Engineer: A helical methionine, surrounded by binder side chains, marks this site on YlbF, a cell fate regulator from Negativicoccus succinicivorans. The binder is a nanobody, numbered sequentially rather than by an antibody scheme.

The target sequence is: MNMYDDAYNLAKSIRESAEMKQLIAAKEKLAQDASAKDLAEEFLALQMEAEYRRMLQKTDGWDGMEKLQSLQVMVQNNSLASEYLHAFMRWQQVAADIQKIVSDAISEGVPDLSRFAPAEGKQ

The starting nanobody is: EVQLVESGGGLVQPGRSLTLSCAASGFNFGITGVGWYRQAPGKQRELVAAIIGGRKLEADSVKGRFTISRDNAKNSIYLQMNSLRPEDTALYYCAAYSFALKKFYWGQGTQVTVSS

Co-folded model of the target and the binder:
């Protein structure tokens, strides 16, 4: 068994996955509709800001929560934005799962000494 | 795990320009939110600029002066800072956000000091 062959096979599975194909297709359709694209992107931007403010407990007096609720309704009524955001979130979860599988194996304390580049806390 | 390393900070005079760089490893920037935050002495960390999907965001205090950009091939994000003012003095942090994990990742920061 060869780790590099398995890494190549994983990359191939990623490129051929239904999740990646659905995301790319939805992104291409979204790019053809500027209004839907702006809506989807604004929704993601505001979600990130809302999470940051929630983490710091600083949402008081910030009107972005009201705006986020409004965008959520608009997204539900826009099939291109809705399809893209759904595919985006599904892909994000798959990517996070794959990352965890690989990182858990690496961190089990038996490093590959031949080509191991990054180590926790070293750079 | 995502690692972020900032560089490019320094001491500059008011009105001058500076470019910050952030190198990422361990996760593909193309599928997360990325941005720059800053923390001035005695203040809380605040958003300066971000890229989420294809959309760029800029804080009102830097609009028209700072520009964020991303180079996916180099796994890097940049902050071009023009017309620097003393109030831009801060420790600048590169940030990445995972929508799936609802988690921020931070660099160690690079100091920018704007003073005559």
């Amino acid at each position: 068994m060869n780790m590099y062959d398995d890494a190549y096979n994983l990359a191939k599975s990623i490129r051929e996955s239904a999740e990646m194909k659905q995301l790319i297709a939805a992104k291409e359709k979204l790019a053809q509709d500027a209004s839907a694209k702006d809506l989807a992107e604004e929704f993601l931007a505001l979600q990130m800001e809302a999470e940051y403010r929630r983490m710091l407990q600083k949402t008081d007096g910030w009107d972005g929560m009201e705006k986020l609720q409004s965008l959520q309704v608009m997204v539900q009524n826009n099939s291109l934005a809705s399809e893209y955001l759904h595919a985006f979130m599904r892909w994000q979860q798959v990517a996070a799962d794959i990352q965890k599988i690989v990182s858990d194996a690496i961190s089990e304390g038996v490093p590959d000494l031949s080509r191991f580049a990054p180590a926790e806390g070293k750079q | 795990e995502v690692q972020l390393v900032e560089s490019g900070g320094g001491l500059v005079q008011p009105g001058r320009s500076l470019t910050l760089s952030c190198a990422a490893s361990g996760f593909n920037f193309g599928i997360t939110g990325v941005g720059w935050y800053r923390q001035a002495p005695g203040k809380q960390r605040e958003l300066v600029a971000a890229i989420i999907g294809g959309r760029k965001l800029e804080a009102d205090s830097v609009k028209g002066r700072f520009t964020i950009s991303r180079d996916n091939a180099k796994n890097s994000i940049y902050l071009q800072m023009n017309s620097l003012r003393p109030e831009d003095t801060a420790l600048y942090y590169c940030a990445a956000y995972s929508f799936a994990l609802k988690k921020f990742y931070w660099g160690q920061g690079t100091q920018v000091t704007v003073s005559s």

Analyst: That residue is the target's Met48. All structures and binding effects here are inferred by computation, not observed.

Engineer: The first step combines L57Y in CDR2 with F104D in CDR3. Leu57 rests on target Ala45, and Phe104 covers target Met48, Glu51, Tyr52 and Met55. How would you characterise the impact on the bound state?

Analyst: It is predicted to be greatly destabilised, so the start remains the incumbent, the best design so far. No reliable pose emerges. Putting a charge against methionines and a tyrosine is plausibly costly, though the bulkier Tyr57 may contribute.

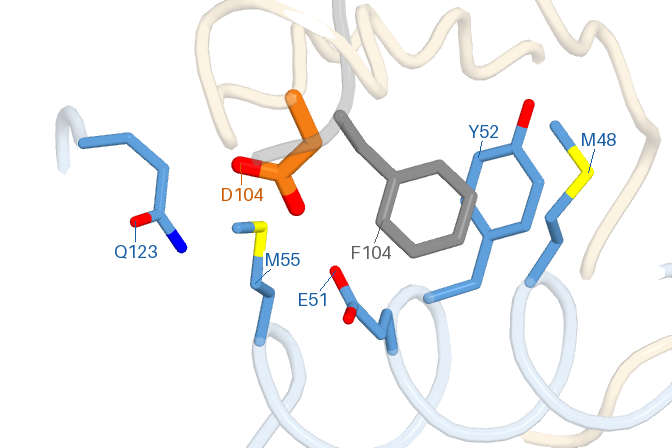
F104D is shown with the old side chain gray, the new one orange, and target residues including Met48, Glu51, Tyr52 and Met55 blue. In every panel, a dashed line is a polar contact in that particular model; the text counts only contacts that most of the models share.

Engineer: Gly53 in CDR2 has no consistent contact with the target. Does G53P compromise recognition?

Analyst: No, predicted recognition improves, and this becomes the incumbent. Pro53 lies against target Leu44 and Phe88, while binder Arg55 gains a salt bridge to target Asp38. The ring probably supplies nonpolar surface that glycine lacks, and it may also steady the loop.

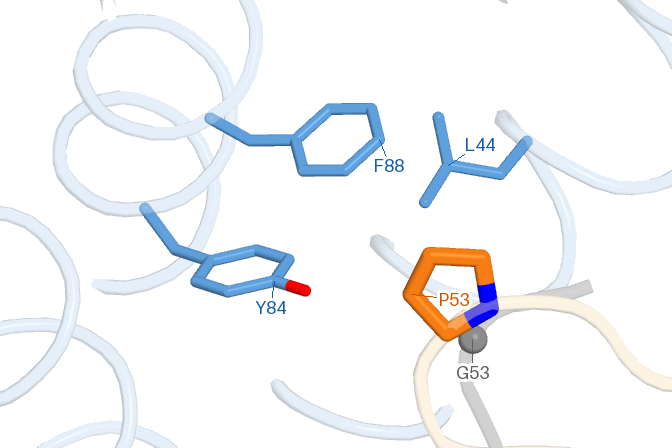
G53P is shown with target Leu44, Tyr84 and Phe88.

Engineer: Ala50 in CDR2 only grazes target Met48, while binder Phe104 spans target Met48, Glu51, Tyr52 and Met55. If you tried A50M with F104R, what would you anticipate for binding?

Analyst: A steep predicted decline, so the incumbent stays. The binder cannot be placed with confidence. Arginine could in principle pair with target Glu51, but it seems a poor substitute for a ring on this largely nonpolar patch. Binder Met50 might also crowd the interface.

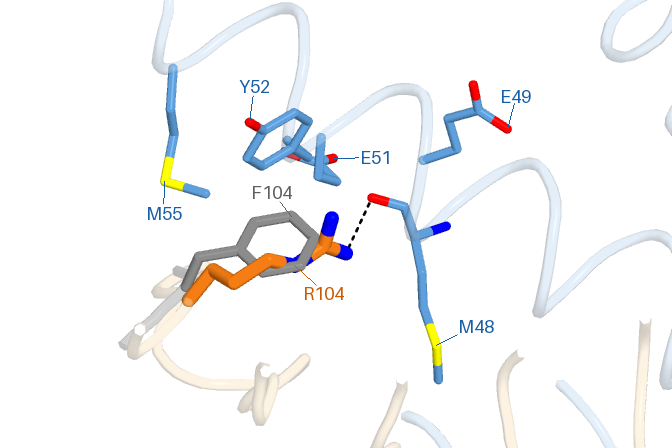
F104R is shown with target Met48, Glu49, Glu51, Tyr52 and Met55.

Engineer: Arg55 in CDR2 forms salt bridges with target Asp38 and Glu41, and hydrogen-bonds to the Asp38 backbone. Lys102 in CDR3 lies against target Glu51. Is the variant with R55H and K102E going to bind worse?

Analyst: Yes, far worse by prediction, and it is dropped. It has no dependable pose. Histidine is shorter than arginine and mostly neutral, while binder Glu102 could repel target Glu51. Both replacements remove positive charge near acidic residues, so either could be responsible.

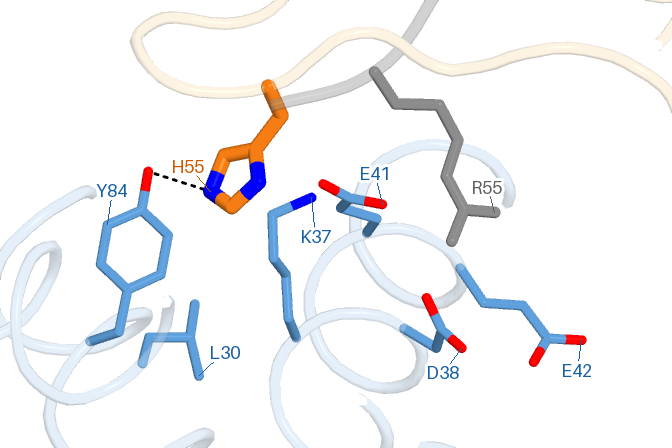
R55H is shown with target residues including Asp38, Glu41 and Glu42.

Engineer: In CDR3, Lys102 touches target Glu51, which binder Phe104 also contacts along with target Met48, Tyr52 and Met55. Does K102Y with F104I weaken or strengthen the association?

Analyst: It greatly weakens the modelled association, and neither is kept. No convincing complex emerges. Isoleucine is nonpolar, but its branched shape may not cover what a flat ring does. Losing the lysine's charge is another possible cause.

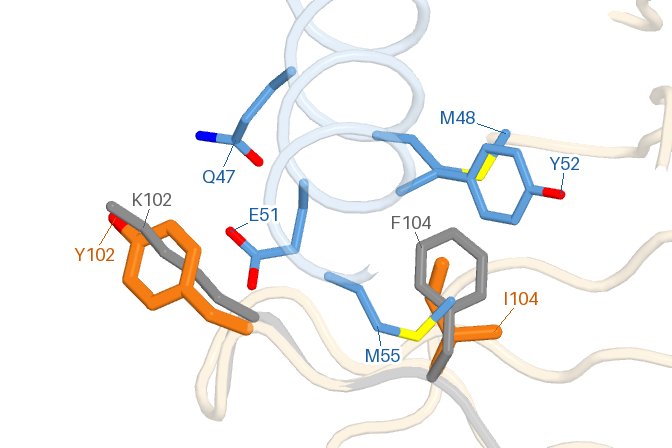
F104I and K102Y are laid onto the earlier design's pose beside target Gln47, Met48, Glu51, Tyr52 and Met55.

Engineer: Ile52 in CDR2 contacts target Leu44, Ala45 and Met48. How would you characterise the impact of I52V on the bound state?

Analyst: The computed bound state is stabilised, and Val52 joins Pro53 in the incumbent. Valine keeps target Ala45 and Met48 but gives up Leu44. Elsewhere, binder Phe27 reaches target Ile106, and binder Arg55 reaches target Glu42. Trimming one carbon may let the surrounding interface settle more comfortably.

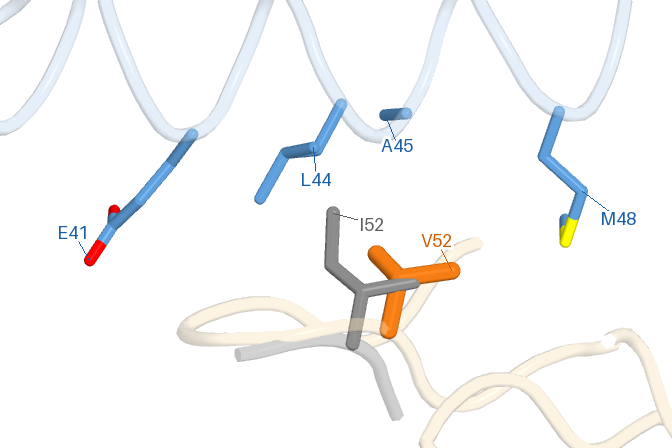
I52V is shown with target Glu41, Leu44, Ala45 and Met48.

Engineer: Phe29 in CDR1 now touches target Ala95, Ile98 and Gln99, with a backbone hydrogen bond to that glutamine. Phe99 in CDR3 sits among target Leu44, Met48, Phe88 and Met89. Do F29Y and F99Q together compromise recognition?

Analyst: Yes, predicted recognition is severely compromised, and the incumbent stands. The binder's placement becomes uncertain. A polar amide probably suits that hydrophobic cluster badly, although the added hydroxyl on binder Tyr29 cannot be ruled out.

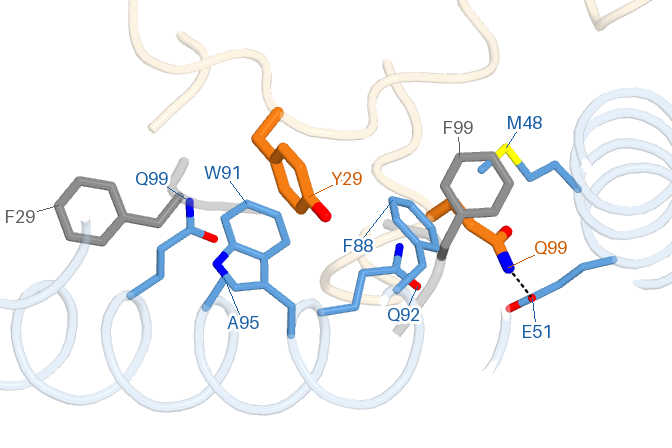
F99Q and F29Y are shown with target residues including Met48, Phe88, Ala95 and Gln99.

Engineer: In CDR1, Asn28 just brushes target Gln99, while Phe29 lies along target Ala95, Ile98 and Gln99. What would you anticipate from N28S with F29S?

Analyst: Essentially no change in predicted binding, so the pair is not carried forward. Ser28 settles against target Gln99, and Ser29 only skims target Ala95. Binder Phe27 loses its hydrogen bond and packing with target Gln99, plus its contact with target Val102. Tolerance of these losses suggests that this stretch of CDR1 is fairly adaptable.

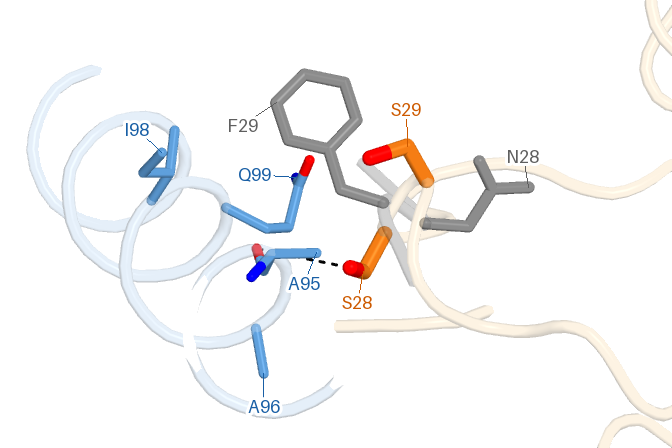
F29S and N28S are shown with target Ala95, Ala96, Ile98 and Gln99.

Engineer: Tyr97 in CDR3 leans on target Met48 and Glu51. Does Y97F weaken or strengthen the association?

Analyst: It does neither appreciably in the predictions, so the incumbent keeps tyrosine. Phe97 touches the same residues, which suggests that the ring provides the contact and the hydroxyl adds little.

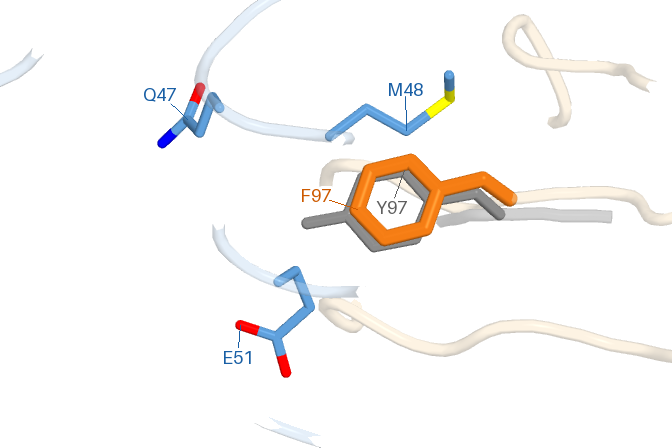
Y97F is shown with target Gln47, Met48 and Glu51.

Engineer: Leu57 in CDR2 touches target Ala45, and Ala100 in CDR3 touches target Gln92. How would you characterise the impact of L57I with A100T?

Analyst: The modelled bound state is destabilised, and both are set aside. The binder adopts a different pose, with Ile57 against target Glu49, Tyr52 and Arg53, and Thr100 against target Ala95 and Ala96. Both new side chains branch close to the backbone and may fit the earlier arrangement poorly, but their effects cannot be separated.

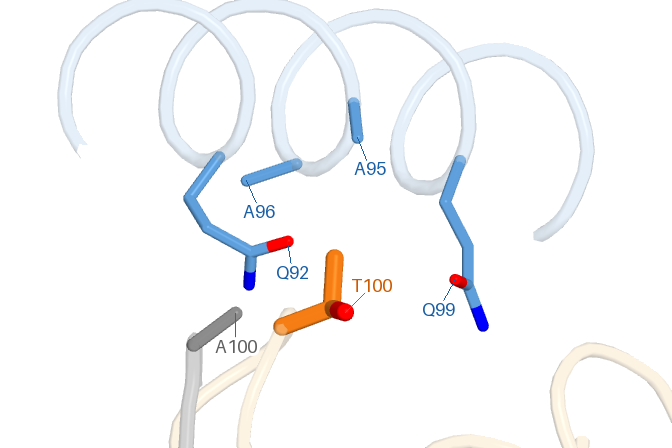
A100T is shown with the old binder laid onto the new pose, beside target Gln92, Ala95, Ala96 and Gln99.

Engineer: Binder Phe99 nestles among target Leu44, Met48, Phe88 and Met89. Does F99L alone compromise recognition?

Analyst: Yes, predicted recognition suffers greatly, so phenylalanine stays. Leu99 retains target Met89 and picks up Gln47, but loses Leu44, Met48 and Phe88. Binder Gly30 also loses its backbone hydrogen bond to target Gln92, and binder Phe27 leaves target Ser103. Being hydrophobic is apparently insufficient without the ring's reach across the cluster.

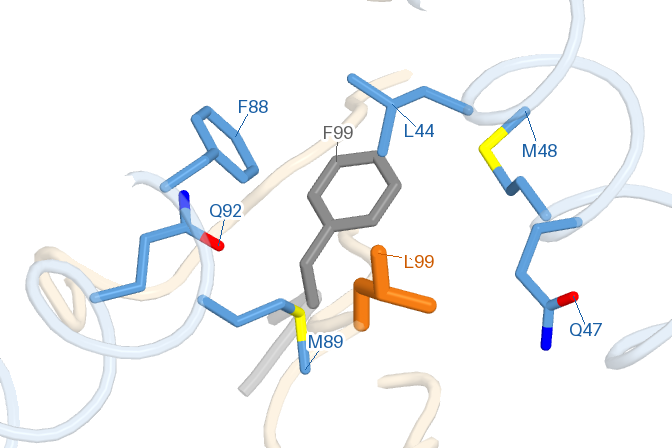
F99L is shown with target residues including Leu44, Gln47, Met48, Phe88 and Met89.

Engineer: If you tried F99P, replacing that same ring between target Leu44, Met48, Phe88 and Met89, what would you anticipate?

Analyst: A large decline in expected binding, leaving the incumbent in place. There is no trustworthy pose. Proline is probably too compact to span the cluster, and its constrained backbone may distort CDR3.

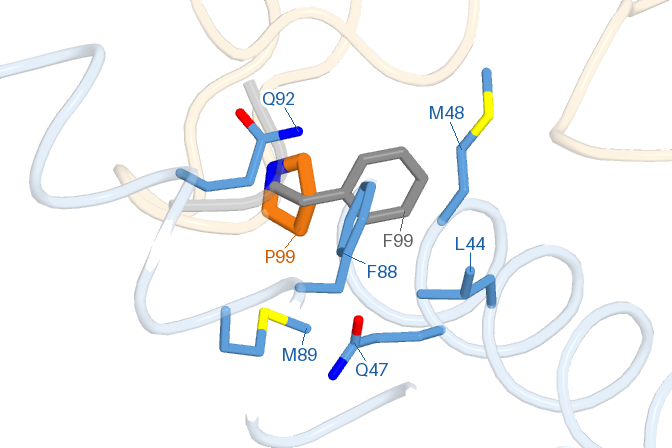
F99P is shown with target residues including Leu44, Met48, Phe88 and Met89.

Engineer: Binder Ala100 sits against target Gln92. Is the A100G variant going to bind worse?

Analyst: Yes, it is computed to bind far worse, so alanine is retained. Gly100 makes only glancing contact with target Gln92 and Gln93. The lost methyl contact hardly explains so large an effect by itself, and extra flexibility beside binder Phe99 may contribute.

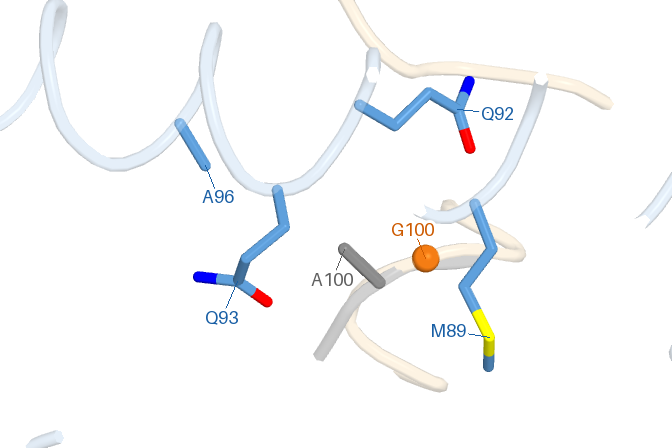
A100G is shown with target Met89, Gln92, Gln93 and Ala96.

Engineer: Binder Leu57 meets target Ala45, and binder Phe104 covers target Met48, Glu51, Tyr52 and Met55. Does L57M with F104L weaken or strengthen the association?

Analyst: It sharply weakens the predicted association, and the incumbent holds. Met57 still meets target Ala45, whereas Leu104 keeps target Glu51 and Tyr52 but loses the methionines. Binder Phe27 loses its hydrogen bond to target Gln99, and binder Phe29 and Gln44 part from target Ile98 and Lys58, respectively. The missing ring is the likelier cause, though this pair does not isolate it.

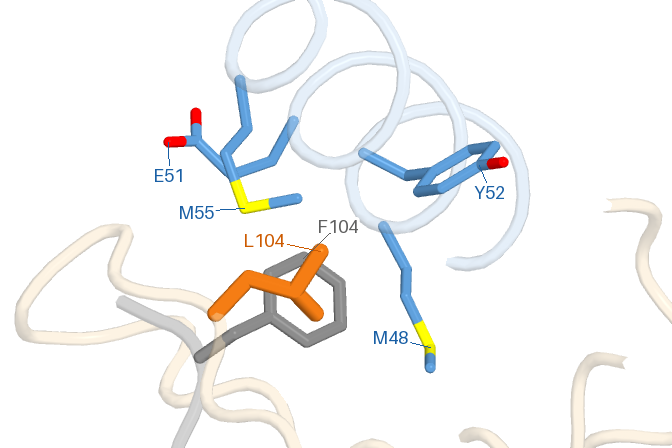
F104L is shown with target Met48, Glu51, Tyr52 and Met55.

Engineer: Binder Asn28 scarcely reaches target Gln99, and binder Tyr97 rests on target Met48 and Glu51. Does N28L with Y97F compromise recognition?

Analyst: No, predicted recognition improves, and both enter the incumbent. Phe97 keeps the same partners, Leu28 makes no lasting target contact, and binder Phe29 loses its backbone hydrogen bond to target Gln99. Since Y97F alone is about neutral, the gain seems to need N28L, by itself or in combination. The contacts do not explain why.

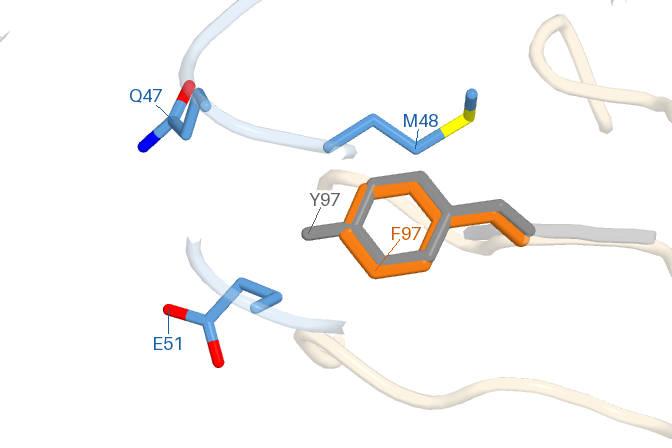
Y97F is shown beside target Gln47, Met48 and Glu51.

Engineer: Binder Ala100 still lies against target Gln92. What would you anticipate from A100L?

Analyst: A large drop in predicted binding, so it is not adopted. No well-defined pose remains, and leucine may simply be too bulky. Together with the glycine result and, less directly, the threonine pair, this suggests a position that needs a small side chain without glycine's flexibility.

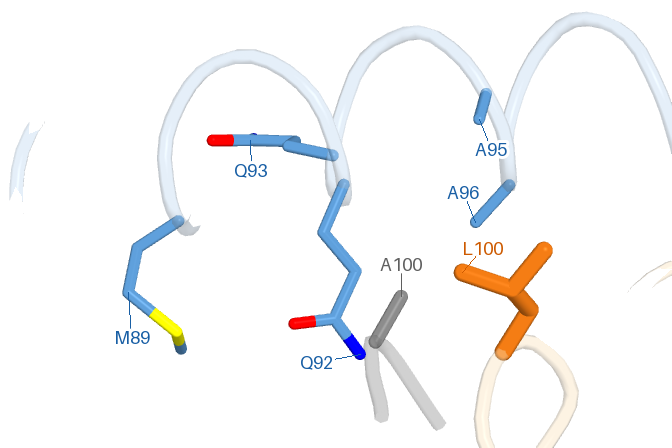
A100L is shown with target Met89, Gln92, Gln93, Ala95 and Ala96.

Engineer: Which design ranks best overall?

Analyst: The one carrying N28L, I52V, G53P and Y97F. It is predicted to bind far better than the start, with moderate confidence in its modelled interface.

Its sequence is: EVQLVESGGGLVQPGRSLTLSCAASGFLFGITGVGWYRQAPGKQRELVAAIVPGRKLEADSVKGRFTISRDNAKNSIYLQMNSLRPEDTALYYCAAFSFALKKFYWGQGTQVTVSS

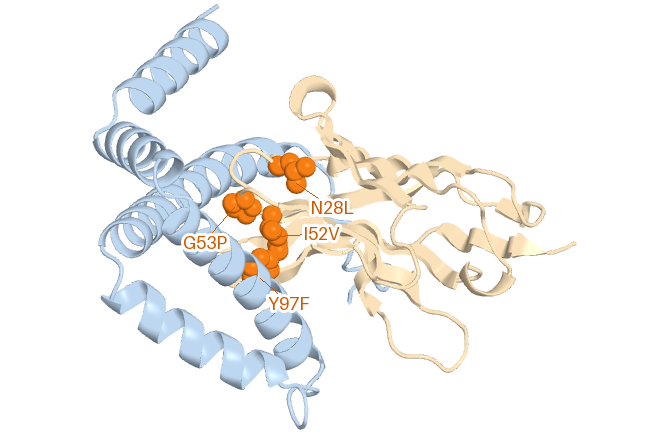
The whole final complex is shown with the target pale blue, the binder pale orange, and side chains that differ from the start as orange spheres.

Engineer: What does this target want from a binder?

Analyst: The predictions favor aromatic CDR3 side chains around target Met48. The clearest case is binder Phe99, which also reaches target Leu44, Phe88 and Met89. Binder Phe104 appears important too, although it is only ever replaced alongside another residue. Binder position 97 accepts either phenylalanine or tyrosine, while position 100 favors alanine.

In CDR2, they favor compact nonpolar residues, Val52 and Pro53, with Arg55 retained opposite target Asp38 and Glu41. Around this core, CDR1 offers backbone hydrogen bonds to target Gln92 and Gln99, and the untested framework residues Tyr37, Arg45 and Trp106 meet target Tyr52.

They argue against giving up the rings at binder positions 99 and 104, shrinking or enlarging binder Ala100, and removing the positive charges of binder Arg55 and Lys102 together.